Biochemist: The target is the jacalin-type lectin domain of mouse prostatic spermine-binding protein.

Target sequence: NVLGNAAGKYFYVQGEDQGQLKGMRIFLSVFKFIKGFQLQFGSNWTDVYGTRSDNFIDFLLEDGEHVIKVEGSAVICLTSLTFTTNKGRVATFGVRRGRYFSDTGGSDKHLVTVNGMHAPGLCVRGIGFKWGN

Starting minibinder: SIATMFREMRLLLRVLREDGHYRLARELERRMEPYEREFFKLKKENPGAAEMPPEEVEASPDVSPATKYLNREAQRLVPLMTRYLVERLSQ

Backbone model:
Amino acid sequence: NVLGNAAGKYFYVQGEDQGQLKGMRIFLSVFKFIKGFQLQFGSNWTDVYGTRSDNFIDFLLEDGEHVIKVEGSAVICLTSLTFTTNKGRVATFGVRRGRYFSDTGGSDKHLVTVNGMHAPGLCVRGIGFKWGN
Amino acid sequence: SIATMFREMRLLLRVLREDGHYRLARELERRMEPYEREFFKLKKENPGAAEMPPEEVEASPDVSPATKYLNREAQRLVPLMTRYLVERLSQ
């Protein structure tokens, strides 16, 4: 259930057994595409999914705050991601261009983890979301 | 850095070809090649400058005017080529 492009090398972000999602670190390419990312579960940052860059931005969730909606856009790479929380905060990474997508888990569900596809060295190509309680 | 820009562009061209966007890849490659040729010449003459952050290139007294010109051109061309790429892939 990967949104954007279903091509590239698959990944599934492991870490939900270490605690709830507490944040994300988004790496941007020279072209401002989504190059890669890390998630924080409990107090632990995961390995990098996609490719690391020096151009990154963190988004840390507050106590009791959960992501309830994700939007994004893609061409051959993801061009943007936007996270909306239950506390009304909205964070956008990249620039919205190309094919739009959105996802939610519905009533009372929040983002647990993600999976996706990437082109090694270049960018994240597609992303999917696991929703839960 | 100038080196990072050309490296990422070459990867992008590869993915475009893998996805079947051969004409677009050729168009972008043609536009970048003269700059890439100048980059390889300057890299041989001053390898350290190729990996400098763009701001550091402009500020450095040890960096040639030709390298500073290439740096400025690379910074100008990235957003223009990115916009063209996105427009072509969104149509």

All structures and changes in binding here are computed, not measured.

The first mutant is Arg31→Lys in the binder's helix 2, where the arginine makes no lasting contact with the target. Does it hurt binding?

Structural biologist: No, it is predicted to help slightly, and this becomes the parent sequence. Lysine doesn't engage the target either, and binder Leu89 loses contact with target Ile76, so the contacts don't explain the gain.

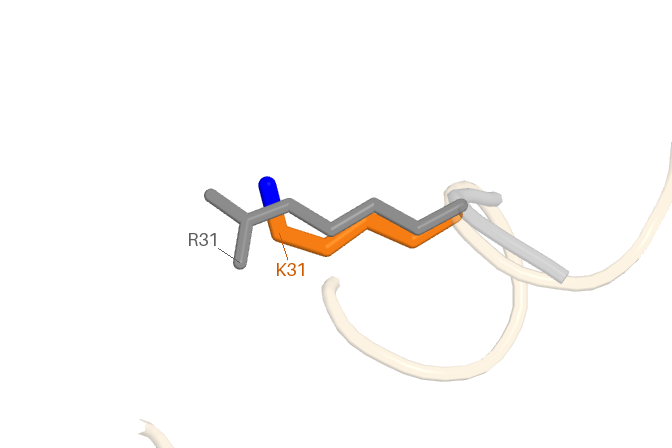
Arg31→Lys, with the old side chain gray and the new one orange; target residues, otherwise blue, are too distant to appear. The close-ups each come from a single predicted structure, whose polar contacts are dashed; a bond that most other predictions lack is treated as absent in the text.

Biochemist: Binder Leu85, in helix 5, rests against target Phe33, while Ser90, in a loop, grazes target Gly98. Leu85→Tyr with Ser90→His: good idea or bad idea?

Structural biologist: Bad idea; predicted binding drops sharply, so the parent sequence stays. Tyr85 meets target Val75 instead of Phe33, and His90 hydrogen-bonds to the backbone of target Gly98. Meanwhile, the binder's helix 1 loses contacts with target Ser29 and Val30. The larger side chains may shift the binder, but neither edit can be blamed alone.

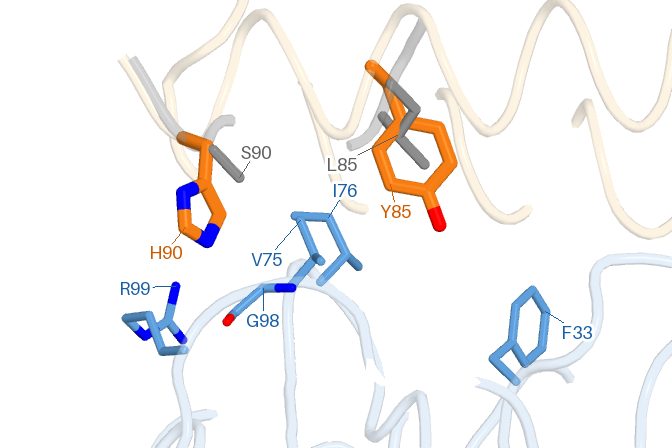
Leu85→Tyr and Ser90→His, with target Phe33, Val75 and Gly98.

Biochemist: In helix 5, Ala66 has no stable target partner, and Val78 lies against target Val30 and Phe31. Do Ala66→Glu and Val78→Ile together make a better or a worse binder?

Structural biologist: Neither; the mutant is predicted to be comparable and isn't kept. Glu66 finds no partner, Ile78 keeps the valine's contacts, and binder Leu12 loses target Phe31. There seems to be room for an extra methyl group, with no evident benefit.

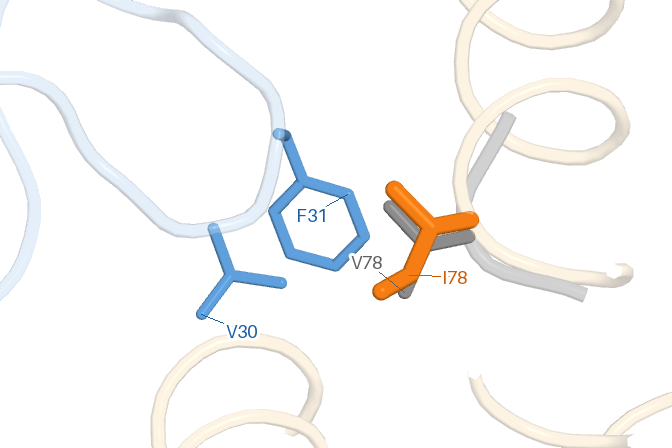
Val78→Ile beside target Val30 and Phe31.

Biochemist: Asp19, in helix 1, forms a salt bridge with target Arg125. Is the Asp19→Glu mutant a weaker or stronger partner?

Structural biologist: Apparently neither, by the prediction, so aspartate stays. The salt bridge survives, although binder Met5 and Val78 lose target Val30. The negative charge probably matters more than the length of the side chain carrying it.

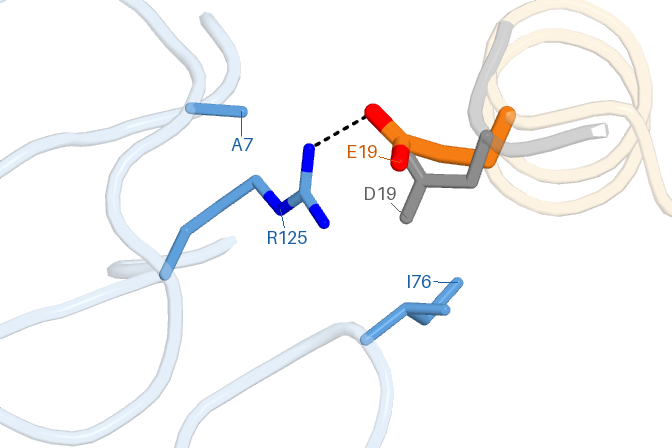
Asp19→Glu with target Ala7, Ile76 and Arg125.

Biochemist: Thr82, in helix 5, contacts target Phe33, and the loop's Ser90 just reaches target Gly98. Does Thr82→Val with Ser90→Gly reduce affinity?

Structural biologist: No, predicted affinity increases, and both edits enter the parent sequence. Val82 touches target Phe31 as well as Phe33, while Gly90 brushes target Val75, Gly98 and Arg99. Some contacts with target Val30 and Val75 disappear elsewhere. Trading a hydroxyl for a methyl may suit the aromatic rings, and glycine may let the loop settle more easily, but this mutant cannot separate the two.

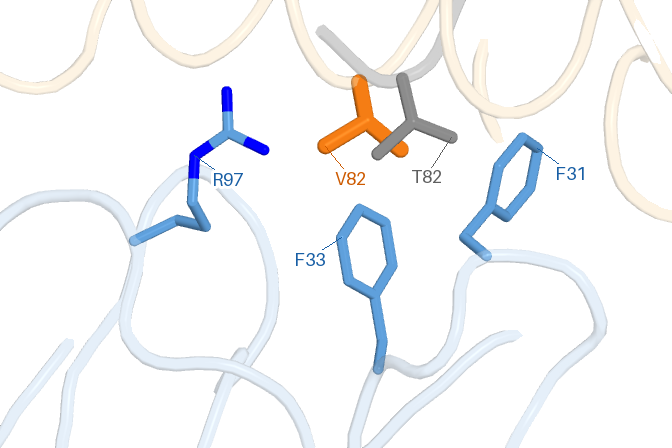
Thr82→Val with target Phe31, Phe33 and Arg97.

Biochemist: Binder Leu85 now touches target Phe33 and Val75. Is Leu85→Val tolerated without loss of affinity?

Structural biologist: Yes, with computed affinity about unchanged, though it isn't carried forward. Valine keeps Val75 and gives up Phe33, while binder Glu8 gains target Phe31. A smaller hydrophobic side chain seems sufficient here.

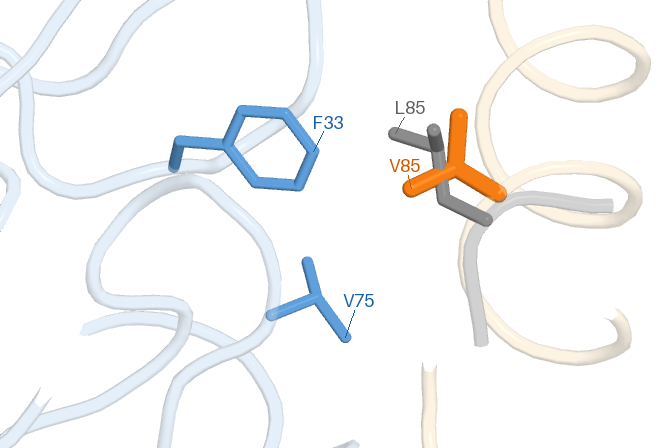
Leu85→Val beside target Phe33 and Val75.

Biochemist: Leu11, in helix 1, sits against target Gly121 and Leu122. Does Leu11→Ile hurt binding?

Structural biologist: No, modelled binding is essentially unchanged, and leucine stays. Isoleucine touches the same residues, presumably because it is similar in size and just as nonpolar. Target Ile76 loses binder Leu12 and Val15 but picks up Leu89.

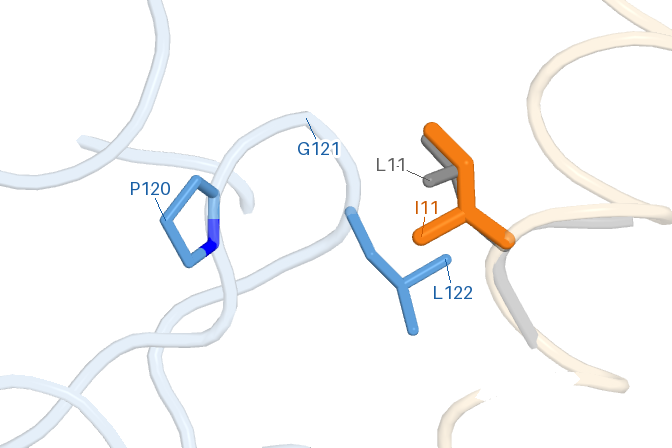
Leu11→Ile with target Pro120, Gly121 and Leu122.

Biochemist: Back to binder Leu85, against target Phe33 and Val75. Leu85→Pro: good idea or bad idea?

Structural biologist: Bad idea; binding is predicted to fall steeply, and the edit is dropped. Proline only grazes Val75. It lacks the backbone NH that a helix uses for hydrogen bonding, so it probably distorts helix 5. Binder Arg83 also comes close to target Arg97, a like charge, and binder Glu8 loses its hydrogen bond to the backbone of target Val30.

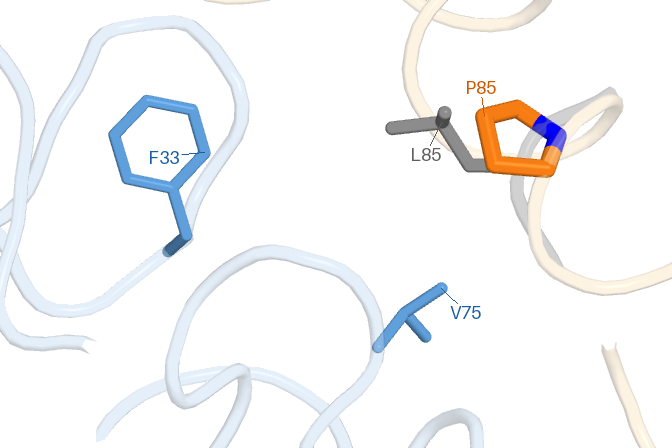
Leu85→Pro beside target Phe33 and Val75.

Biochemist: Does Leu11→Phe, at the helix 1 contact with target Gly121 and Leu122, make a better or a worse binder?

Structural biologist: A worse binder in the prediction, so the parent sequence stands. The ring keeps both contacts, but binder Met9 loses target Phe31, and binder Val82 and Leu85 lose target Phe33. Since isoleucine is tolerated, the likely trouble is extra bulk nudging the binder off those aromatic residues.

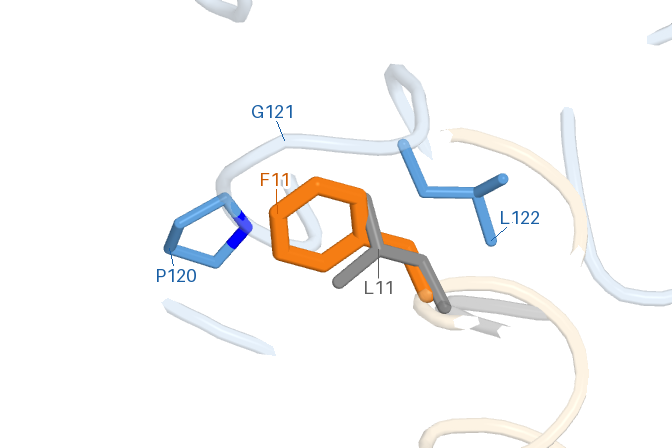
Leu11→Phe with target Pro120, Gly121 and Leu122.

Biochemist: Glu8, in helix 1, lies against target Val30, hydrogen-bonds to its backbone and forms a salt bridge with target Lys35. Is the Glu8→Asn mutant a weaker or stronger partner?

Structural biologist: Much weaker, the prediction suggests, and it isn't kept. Asn8 only skims target Lys35, Gly121 and Leu122, and its helix 1 neighbours lose contacts with target Val30 and Phe31. Being shorter and neutral, asparagine cannot form the salt bridge and probably cannot reach the backbone.

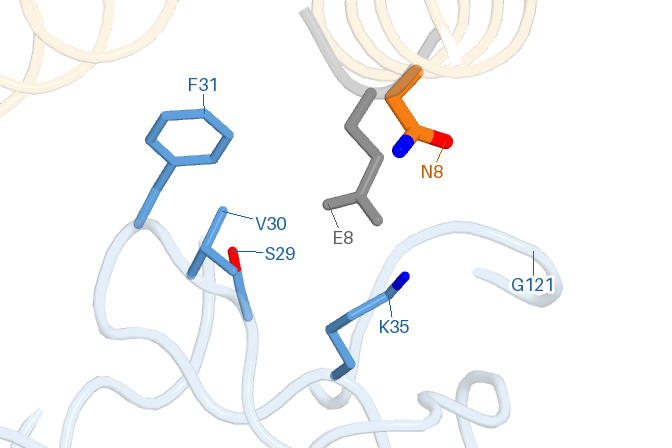
Glu8→Asn with target Ser29, Val30, Phe31 and Lys35.

Biochemist: The loop's Gly90 lightly touches target Val75, Gly98 and Arg99. Does restoring serine, Gly90→Ser, reduce affinity?

Structural biologist: Yes, computed affinity decreases greatly, so glycine stays. Ser90 still brushes Val75 and Gly98, but binder Met5 and Glu8 lose target Val30, including the hydrogen bond. This isolates one of the earlier paired edits: glycine matters, at least alongside Val82. Its own contacts explain little, so I suspect that its small size or backbone freedom helps the whole binder seat.

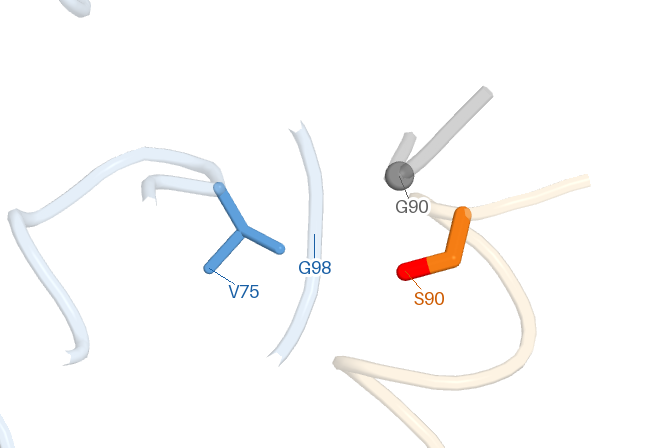
Gly90→Ser beside target Val75 and Gly98.

Biochemist: Phe40, in helix 2, has no persistent contact with the target. Is Phe40→Arg tolerated without loss of affinity?

Structural biologist: No, predicted affinity is reduced, and the parent sequence is retained. Arg40 doesn't engage the target either, yet binder Met9 and Leu12 lose target Phe31, and binder Leu85 loses target Phe33, while other contacts form. The phenylalanine may support the binder's own fold in a way that a charged side chain cannot.

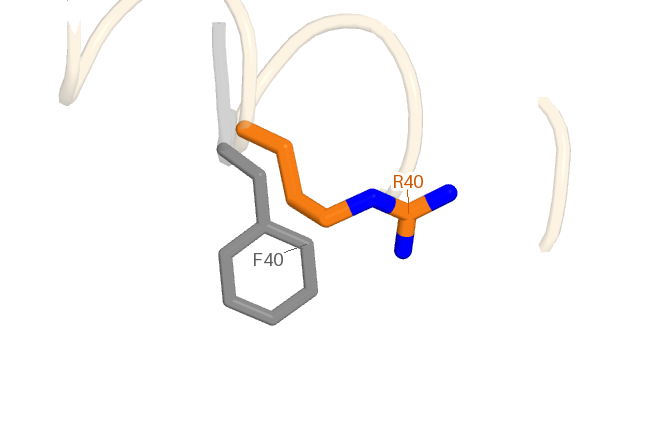
Phe40→Arg, with no target residue near enough to show.

Biochemist: Glu73, in helix 5, also lacks a regular target partner. Does Glu73→Ala hurt binding?

Structural biologist: No, it is expected to help a little, and it joins the parent sequence. Ala73 has no partner either, and the contacts offer no explanation. Alanine favors helices and might steady this one, but that is conjecture.

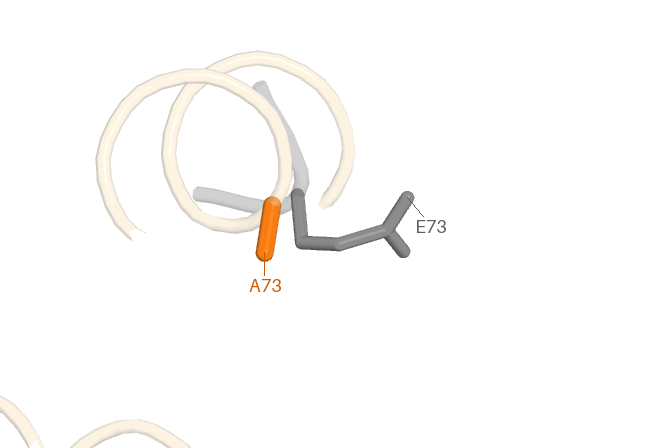
Glu73→Ala, with no target residue close enough to draw.

Biochemist: In this parent sequence, Leu85 still meets target Phe33 and Val75. Leu85→Val again: good idea or bad idea?

Structural biologist: Neither, really. Predicted binding holds steady, and leucine remains. Valine again keeps only Val75, while target Phe31 gains binder Glu8 and loses Met81. That reinforces the inference that this position needn't reach Phe33.

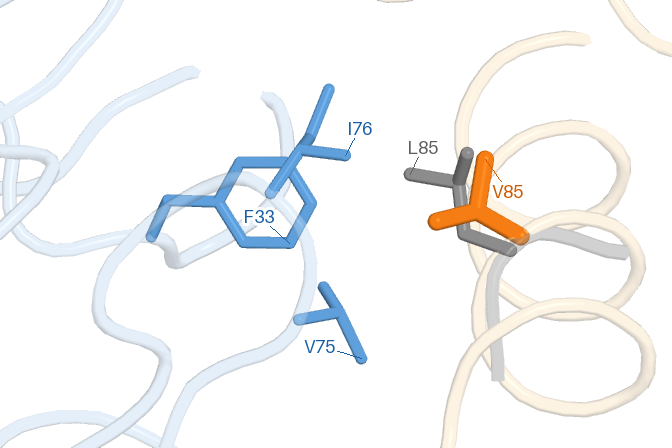
Leu85→Val with target Phe33, Val75 and Ile76.

Biochemist: Binder Glu8 touches target Ser29 and Val30, with its hydrogen bond to the Val30 backbone and its salt bridge to Lys35. Does Glu8→Trp make a better or a worse binder?

Structural biologist: A far worse one, as modelled, so it is set aside. Tryptophan lies against target Phe33, Lys35 and Leu122, and hydrogen-bonds to the Leu122 backbone. But the glutamate's interactions vanish, binder Met5 loses target Val30, and binder Met9 and Leu12 lose target Phe31. The ring's new contacts apparently cannot repay what it displaces.

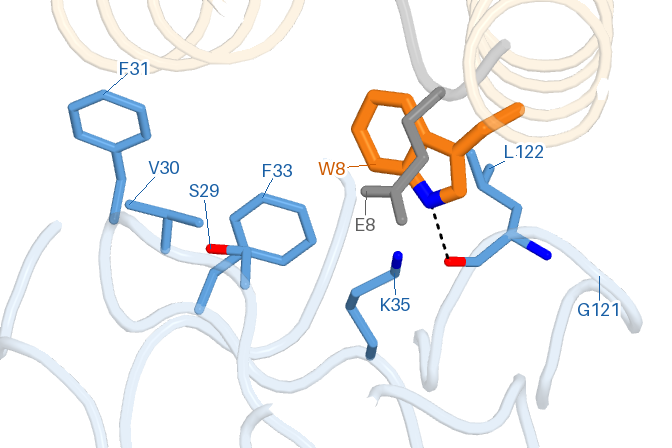
Glu8→Trp with target Val30, Phe33, Lys35 and Leu122.

Biochemist: Glu8→Ile replaces that same link to target Ser29, Val30 and Lys35. Is this mutant a weaker or stronger partner?

Structural biologist: Far weaker by prediction, and glutamate stays. No reliable arrangement of the complex emerges, so I can't describe new contacts. Isoleucine's side chain offers neither a charge nor a hydrogen-bond acceptor. With asparagine and tryptophan, it suggests a need for glutamate's combination of reach and charge.

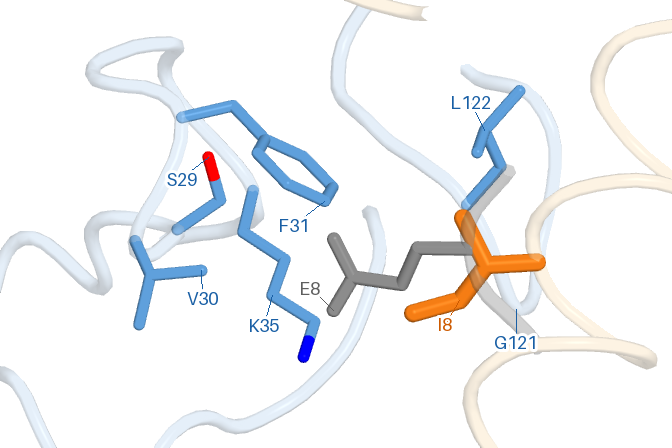
Glu8→Ile with target Ser29, Val30 and Lys35.

Biochemist: Val15, in helix 1, nestles against target Ile76, Leu122 and Arg125, while binder Glu8 holds target Ser29, Val30 and Lys35. Does Glu8→Gln with Val15→Asp reduce affinity?

Structural biologist: Yes, predicted affinity decreases sharply, and neither edit is kept. The binder's placement is too uncertain to read contacts from. Glutamine removes the charge that pairs with Lys35, and aspartate puts a charge against a largely hydrophobic patch. Either or both could be responsible.

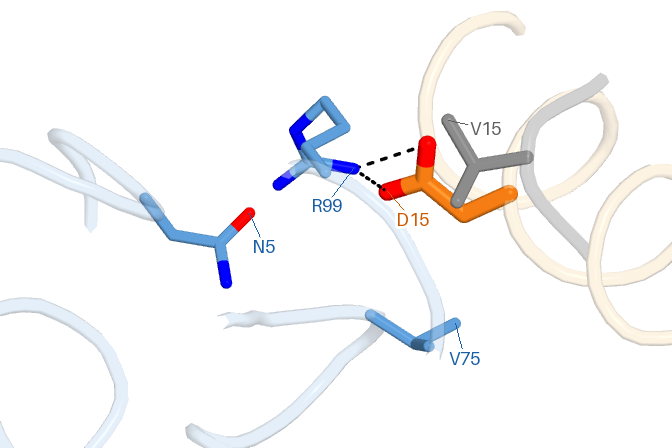
Val15→Asp, with the old binder laid onto the new pose, and target Asn5, Val75 and Arg99.

Biochemist: Which design comes out best overall?

Structural biologist: The one carrying Arg31→Lys, Glu73→Ala, Thr82→Val and Ser90→Gly. It is predicted to bind far better than the starting design, and its interface is modelled with confidence.

Final sequence: SIATMFREMRLLLRVLREDGHYRLARELERKMEPYEREFFKLKKENPGAAEMPPEEVEASPDVSPATKYLNRAAQRLVPLMVRYLVERLGQ

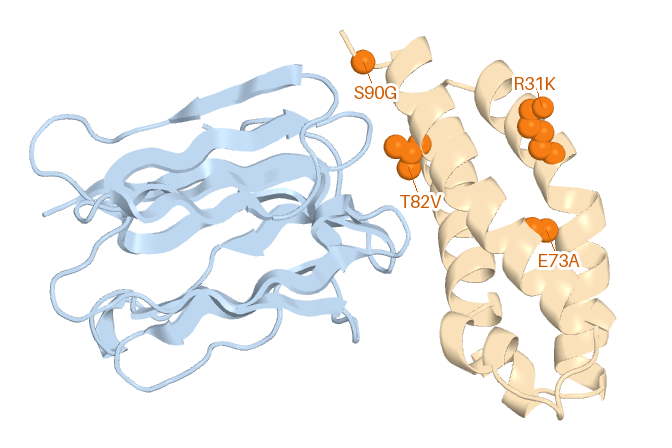
The final complex, with the target pale blue, the binder pale orange and the side chains that differ from the start as orange spheres.

Biochemist: So what does this target want from a binder?

Structural biologist: The predictions favor a hydrophobic face on helices 1 and 5, with acidic residues meeting the target's positive charges. Binder Met5, Met9, Val78, Met81 and Val82 cover target Val30, Phe31 and Phe33. Binder Leu11, Leu12, Val15 and Leu16 cover the patch around target Ile76 and Leu122.

On the binder, they favor glutamate at position 8, reaching both target Lys35 and the Val30 backbone, and either acidic residue at 19, facing target Arg125. Aliphatic side chains suit the nonpolar sites: leucine or isoleucine at 11, valine or isoleucine at 78, and leucine or valine at 85, against target Val75. Glycine is favored at 90, alongside valine at 82, whose separate benefit is unproven.

They argue against replacing Glu8, putting an aromatic ring at 11 or proline at 85, and swapping Phe40 for arginine, even though it lies outside the interface. Tyrosine at 85, histidine at 90 and aspartate at 15 also call for caution, though each appears only in a paired edit.